Side-chain replacements in a minibinder against a DUF6933 domain-containing protein

A methionine projects from a helix of the target, a DUF6933 domain-containing protein from Mycoplasmatota, and meets both the first helix and the first strand of a 94-residue minibinder. Every structure and binding effect described here is computed, and none is measured.

Target sequence: MYAWHAHFLKRSGKNLLVLMHDLSRFTVVFYGLKKSHIKELYPMISVGVMNAMMDAGIPLDAIGAYVDRRPESFSFNKTKHRTLVARLNKAVEMVDHILGTDGYHPDSIEQRHAGLFCNELLVCEDNYKVCYHPEEKLREYLELLIK

Starting binder: SAYFRAILESAGKILRLYEDEIKPANPRARLIPRLMRDEDGDPYLVITLISDNGDPFLGASPETRDRFLELAREFLRRFPREIIRIGDEELSAN

Structure prediction before any mutation:
């Protein structure tokens, strides 16, 4: 439930960080990262993840339960699973397209529109036998915390 | 942290009232929660209630408006660093 994968790259002269939640494929996008952000990476990610969850309409009490139960620091697992790597790479390609087509917010590292677009899309697995919206799937996981 | 969880749980009551009573009465109304960071990097919550038609409470009962304001002011008394805006105006705890 708390496992995320991250891809950090340079794009158009700026640092781009794309996070994807392993179980839901929920995507969070940071762009234009500076040294100050990189030095304090966990607080930055924590705020950005929570804002992306709010943007997706996830109930605030479910977000609060997640924050209460998550590790004190994010765990970024490198994985041998080619499926998870492929999904993250696909998310990065989509984010790159959105930033090029729709632009980016220069006054914030959090790119709400890019994440929201990714999280509203229908994603499919197992030769289109399983399809879901990442925001709805993440909401389902988080709502289990407040039963 | 436990303090931050309490902020989100209490703010959840305000969001629930919006979804149950304000949004159905005025579909143009939006309640937008967002975390900001202060100069020290510490997060605080800003909740904004707005509507394209100027009055987010349009079509809602006077009782709904009073309950929203009561919940919002209780929230601000308990969590004075947080911010609630209605339109362009910042709500005070009193």
């Amino acid at each position: 439930m708390y496992a995320w994968h991250a891809h950090f790259l340079k794009r158009s002269g700026k640092n781009l960080l794309v996070l994807m939640h392993d179980l839901s494929r929920f995507t969070v996008v940071f762009y234009g990262l500076k040294k100050s952000h990189i030095k304090e990476l966990y607080p930055m990610i924590s705020v950005g993840v929570m804002n992306a969850m709010m943007d997706a309409g996830i109930p605030l009490d479910a977000i609060g339960a997640y924050v209460d139960r998550r590790p004190e620091s994010f765990s970024f697992n490198k994985t041998k699973h080619r499926t998870l790597v492929a999904r993250l790479n696909k998310a990065v390609e989509m984010v790159d397209h959105i930033l090029g087509t729709d632009g980016y917010h220069p006054d914030s590292i959090e790119q709400r529109h890019a994440g929201l677009f990714c999280n509203e899309l229908l994603v499919c697995e197992d030769n289109y036998k399983v399809c879901y919206h990442p925001e709805e799937k993440l909401r389902e996981y988080l709502e289990l915390l407040i039963k | 942290s436990a303090y931050f969880r309490a902020i989100l749980e209490s703010a959840g009551k305000i969001l629930r009232l919006y979804e149950d009573e304000i949004k159905p009465a005025n579909p143009r109304a939006r309640l937008i929660p967002r975390l900001m960071r202060d100069e020290d990097g510490d997060p605080y919550l800003v909740i904004t209630l707005i509507s394209d038609n100027g009055d987010p409470f349009l079509g809602a009962s006077p009782e709904t408006r009073d309950r929203f304001l009561e919940l919002a002011r209780e929230f601000l008394r308990r969590f004075p660093r947080e911010i609630i805006r209605i339109g362009d105006e910042e709500l005070s705890a009193n």

That methionine is the target's Met50, contacted by the binder's Phe4 and Leu35. The nearby target Met54 meets the binder's Pro33, Leu35 and Leu45. On the binder's first helix, Leu8 rests against target Ile63 and Gly64, and Arg5 forms a salt bridge with target Asp68. A second salt bridge joins binder Arg34 to target Glu110. Each candidate makes one replacement in the current lead, meaning the best binder so far, and is compared with it.

Glu9→Arg, on the first helix, leaves predicted affinity about the same. The glutamate only grazes target Asp61, and the arginine finds no lasting partner. Reversing a charge near an aspartate could in principle create a salt bridge, but none appears. The starting design remains the current lead.

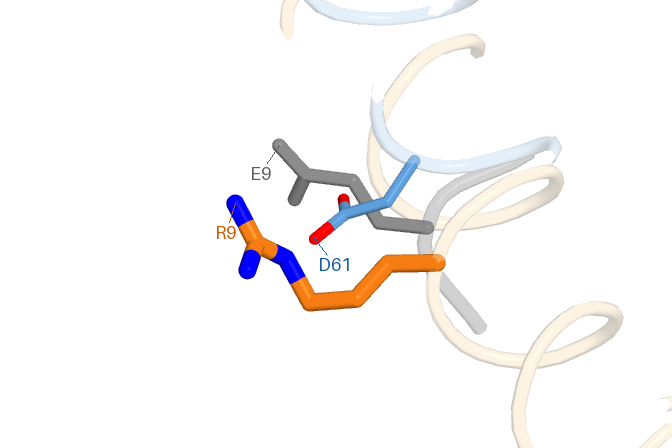
Glu9→Arg near target Asp61, with the old side chain in gray, the new one in orange and the target residue in blue. Each close-up shows one of several predicted models, with close polar atoms joined by dashes; the description keeps to bonds found in a majority of the models.

Leu8→Gly underperforms in silico by a wide margin and is dropped. Leucine on the first helix covers target Ile63 and Gly64, whereas the glycine variant cannot be placed on the target with confidence. A glycine in a target helix leaves a shallow hollow that a leucine can fill, so the loss probably reflects missing packing, perhaps along with a less stable binder helix.

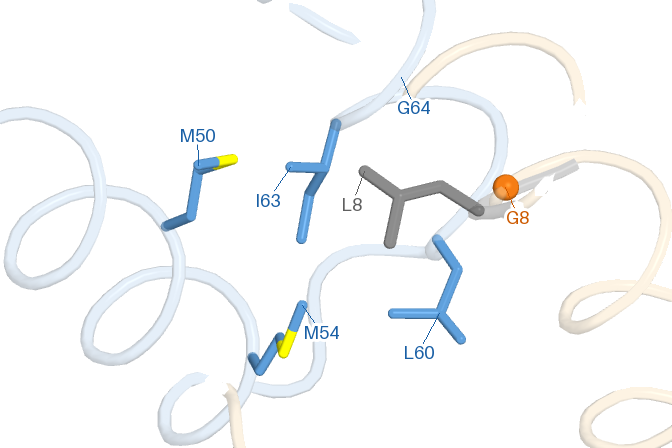
Leu8→Gly overlaid on the earlier design's pose, with target Met50, Met54, Leu60, Ile63 and Gly64.

With Leu35→His, predicted affinity falls sharply. This first-strand leucine lies against target Met50 and Met54 while its backbone hydrogen-bonds to target Asn51. With histidine, no reliable binding arrangement emerges. A rigid, polar ring is probably a poor match for two nonpolar methionines, and the leucine stays.

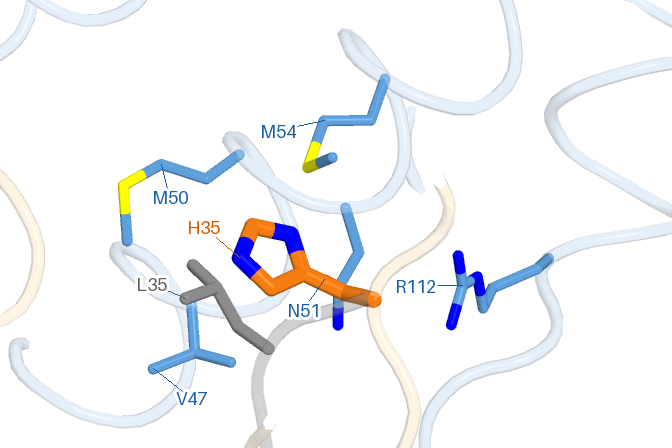
Leu35→His among target Val47, Met50, Asn51, Met54 and Arg112.

The predicted effect of Arg37→Phe is positive. Arginine at this first-strand position contacts only target Val47, while phenylalanine keeps that contact and also reaches target Met44. Both partners are hydrophobic, so an aromatic ring likely covers them better than a side chain whose charged tip needs water. This candidate becomes the current lead.

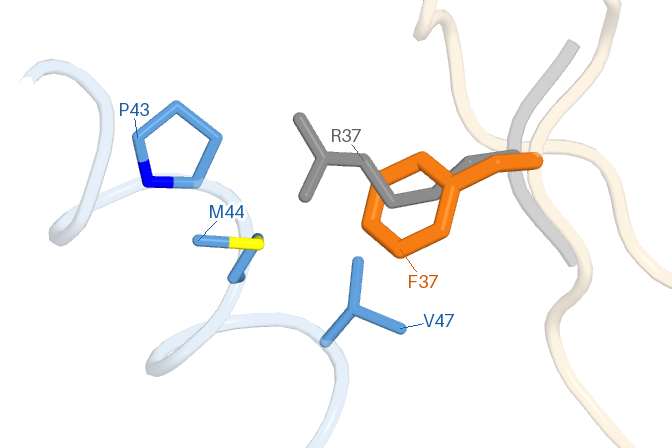
Arg37→Phe beside target Pro43, Met44 and Val47.

Arg5→Gln is far inferior by the score. In the current lead, the arginine runs along target Gly64, Ala65 and Asp68 and pairs with the aspartate's charge, despite the positive target Arg69 nearby. Glutamine still touches Gly64 and Asp68 but loses the salt bridge and the Ala65 contact. The ion pair seems worth more than any relief from repulsion, and Arg5 is kept.

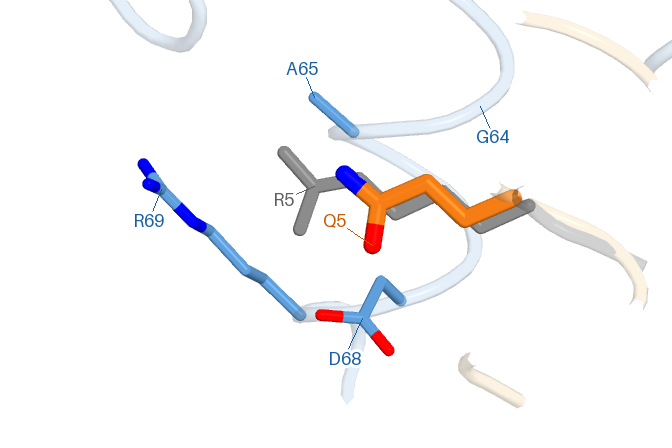
Arg5→Gln with target Gly64, Ala65, Asp68 and Arg69.

Ala2→Arg comes out roughly level in silico. Near the start of the first helix, alanine and arginine alike only brush target Asp68. Merely bringing another positive charge near that aspartate appears to add little, and the current lead is unchanged.

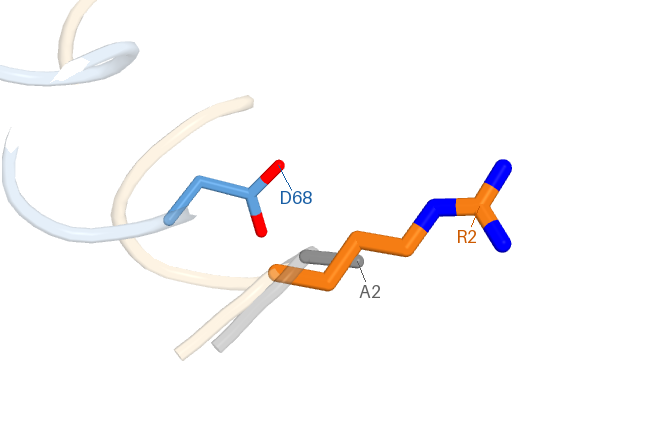
Ala2→Arg near target Asp68.

Ala11→Phe has a strongly negative predicted effect and is set aside. The alanine, on the first helix, makes only glancing contact with target Leu60, and with phenylalanine the binder's placement becomes uncertain. Although leucine is a chemically suitable neighbor for an aromatic ring, there may simply be no room for one here.

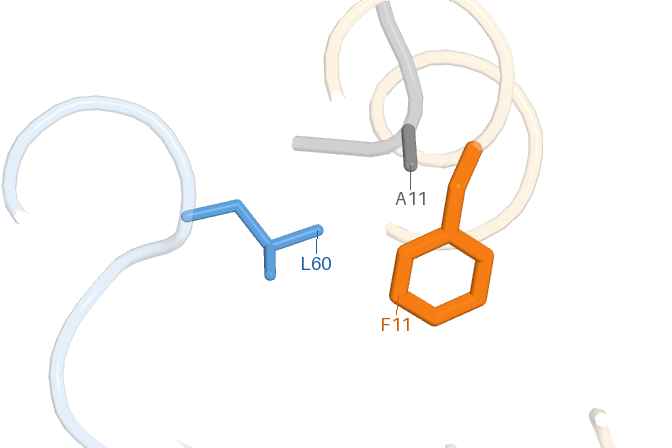
Ala11→Phe next to target Leu60.

Glu9→Arg, now tried with Phe37 present, underperforms in silico and is not kept. In this background the glutamate sits against target Asp61. Arginine hardly reaches that residue, and binder Arg5 also loses its contact with target Ala65. The same replacement is neutral in the starting design, which suggests that its cost depends on how closely the position is already engaged.

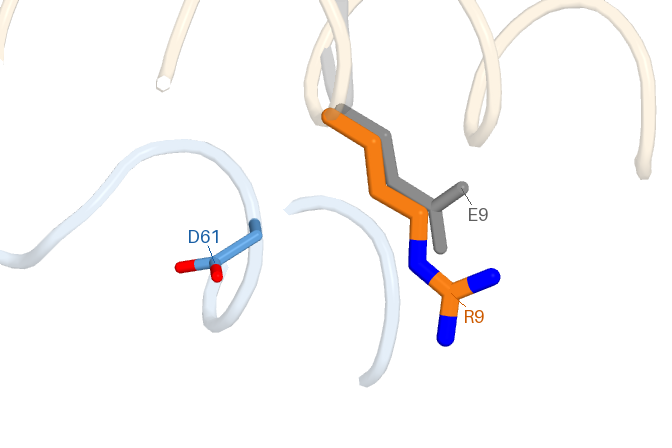
Glu9→Arg with target Asp61.

For Arg5→Tyr, predicted affinity falls steeply. The arginine's salt bridge to target Asp68 and its packing along target Gly64 and Ala65 give way to a complex with no dependable geometry. Tyrosine offers bulk and a hydrogen-bonding group, but like glutamine it has no positive charge, which is a plausible common cause. The current lead stands.

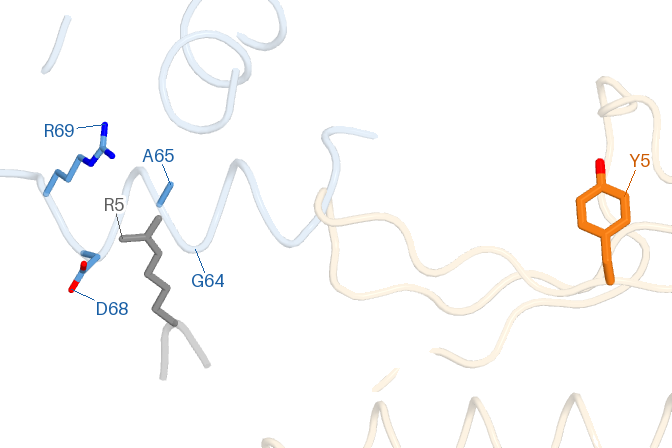
Arg5→Tyr overlaid on the earlier design's pose, with target Gly64, Ala65, Asp68 and Arg69.

The Glu9→Tyr candidate is inferior by the score. Both side chains lie against target Asp61, so the contacts do not explain the difference. Two neighboring acids might look like a flaw, yet neither a positive nor an aromatic replacement improves the prediction, and Glu9 remains.

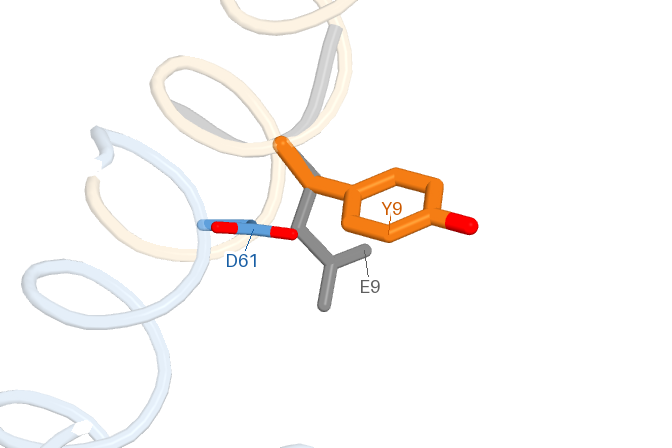
Glu9→Tyr beside target Asp61.

Phe4→Leu outperforms the current lead in silico. This first-helix position contacts target Met50 both before and after, so no new partner accounts for the gain. Leucine may fit the methionine more comfortably, and it generally favors helices more than phenylalanine does. Leu4 is carried forward together with Phe37.

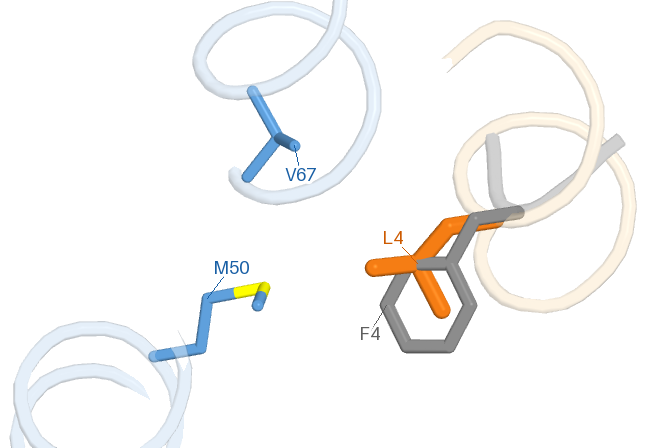
Phe4→Leu with target Met50 and Val67.

The predicted effect of Leu35→Val is negative. Valine preserves the backbone hydrogen bond to target Asn51 and the contact with target Met50, but trades target Met54 for Val47. Although valine suits a strand, it is one carbon shorter and seems unable to span both methionines. The current lead keeps its leucine.

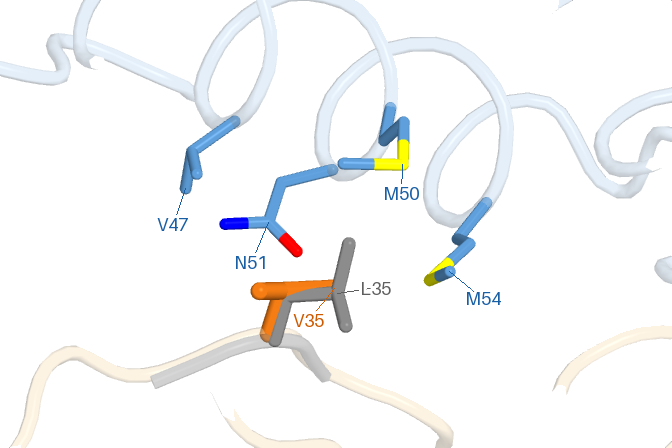
Leu35→Val among target Val47, Met50, Asn51 and Met54.

Arg5→Leu underperforms heavily in silico and is discarded. Leucine could imitate part of the arginine's nonpolar stem, but it cannot form the salt bridge to target Asp68, and the variant settles into no trustworthy position. Polar, aromatic and aliphatic substitutes all fare much worse than arginine, pointing to a need for positive charge on a long side chain.

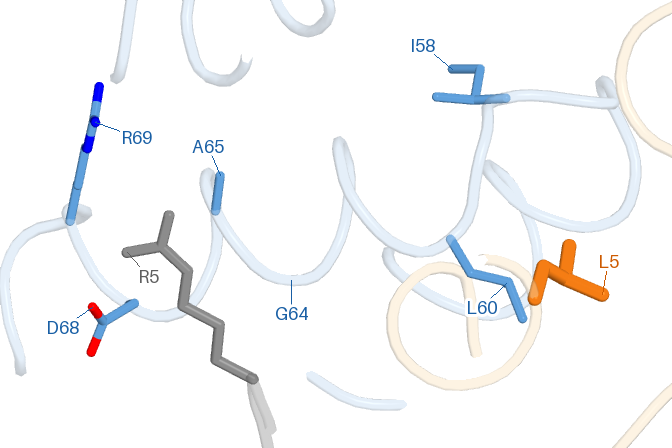
Arg5→Leu overlaid on the earlier design's pose, with target residues including Gly64, Ala65, Asp68 and Arg69.

Predicted affinity falls with Arg34→Tyr. The arginine, on the first strand, forms a salt bridge with target Glu110 and lies against target Arg112 despite their shared charge. Tyrosine only skims target Asn51, Met54 and Arg112. Removing the repulsion apparently does not repay the lost ion pair and packing, so Arg34 stays.

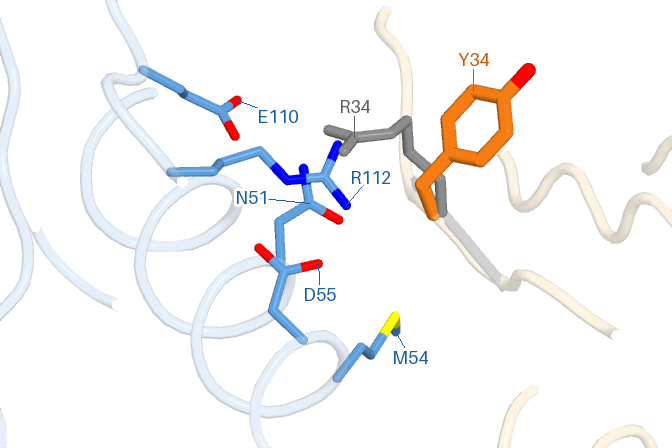
Arg34→Tyr with target Asn51, Met54, Asp55, Glu110 and Arg112.

Met36→Glu is about even by the score and is not adopted. Neither residue makes a persistent contact with the target. Side chains alternate between the two faces of a strand, so this one probably points away from the surface that binder Leu35 and Phe37 engage.

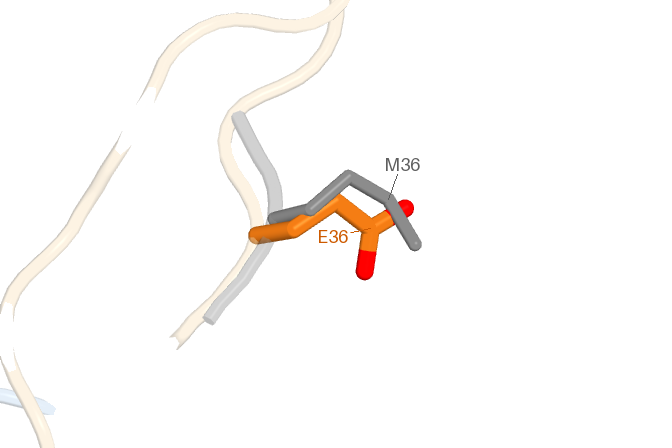
Met36→Glu, with no target residue close enough to be drawn.

With Leu15→Gly, predicted affinity rises. The leucine, on the first helix, touches target Leu60, while glycine has no stable target contact. Elsewhere, binder Arg5 exchanges target Ala65 for Val67, binder Leu8 loses target Leu60, and binder Glu9 comes away from target Asp61. Lost contacts do not readily explain a gain, but removing the bulky side chain may let the helix settle in a better position. Gly15 joins Leu4 and Phe37 in the current lead.

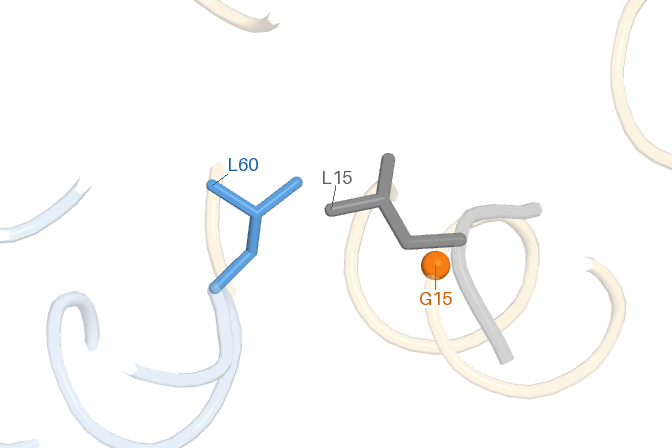
Leu15→Gly near target Leu60.

Leu35→Val, repeated with Gly15 in place, is inferior by the score and is not retained. Leucine now reaches target Val47, Met50 and Met54. Valine keeps Val47, Met54 and the backbone bond to target Asn51, but gives up Met50. Binder Leu8 regains target Leu60, while binder Arg5 loses target Val67. In both backgrounds valine misses one of the methionines, supporting the idea that it is too short.

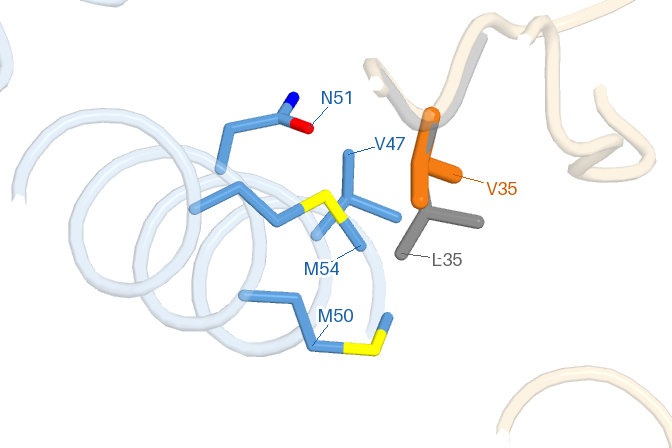
Leu35→Val with target Val47, Met50, Asn51 and Met54.

Leu35→Phe underperforms in silico. The ring holds target Met50 and Met54, and the backbone bond to target Asn51 survives, but the contact with target Val47 goes. The binder's Leu8, Pro43 and Leu45 pick up the target's Leu60, Val47 and Met54 respectively, while binder Arg5 loses target Val67. These scattered changes suggest that the interface shifts to accommodate the ring, at some cost in fit. Leu35 is kept.

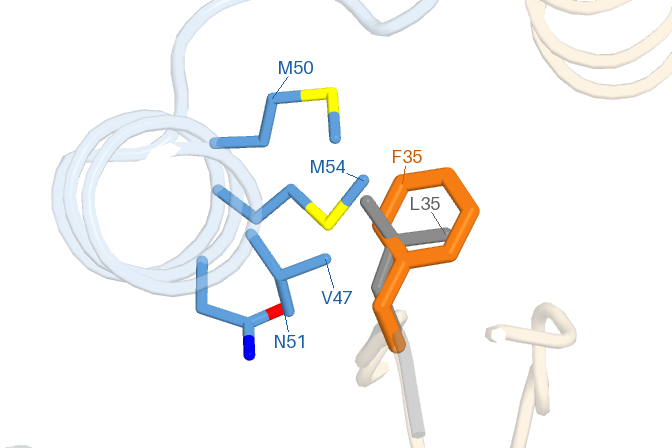
Leu35→Phe among target Val47, Met50, Asn51 and Met54.

The best design overall is Phe4→Leu + Leu15→Gly + Arg37→Phe. It is far superior to the starting binder by the score, and its interface is predicted with confidence.

Final binder: SAYLRAILESAGKIGRLYEDEIKPANPRARLIPRLMFDEDGDPYLVITLISDNGDPFLGASPETRDRFLELAREFLRRFPREIIRIGDEELSAN

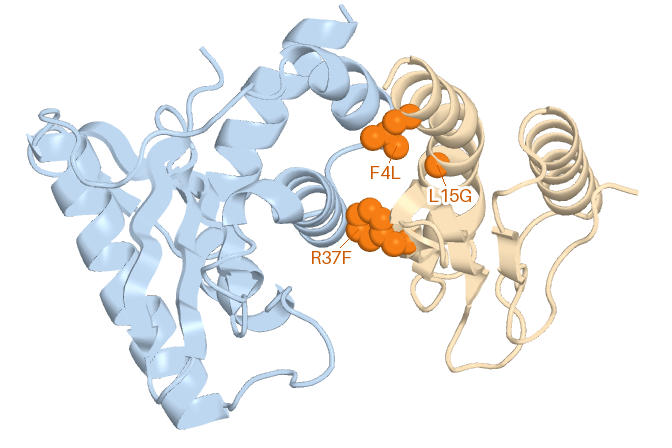
The whole final complex, with the target in pale blue, the binder in pale orange and the side chains that differ from the start as orange spheres.

The predictions favor a binder that covers the target's hydrophobic helical surface with nonpolar side chains of well-matched size. On the binder's first strand, Leu35 spans target Val47, Met50 and Met54 and hydrogen-bonds through its backbone to target Asn51. Binder Phe37 extends that cover to target Met44, and binder Pro33, which is not varied, rests on target Met54 and Leu60. On the binder's first helix, leucine is favored at position 4, against target Met50 and Val67, and at position 8, against target Ile63 and Gly64.

The clearest polar preference is for arginine at binder position 5, paired with target Asp68. Arginine is also preferred to tyrosine at binder position 34, although in the final model it lies against target Arg112 without the earlier salt bridge to target Glu110.

The changes to avoid in the binder, according to the predictions, are removing the charge at position 5, stripping the side chain from position 8, putting a large ring at position 11, and making position 35 polar, shorter or bulkier. The replacements tried at positions 2, 9 and 36 bring no predicted benefit, and at position 15 glycine is favored over leucine even though it gives up a contact with the target.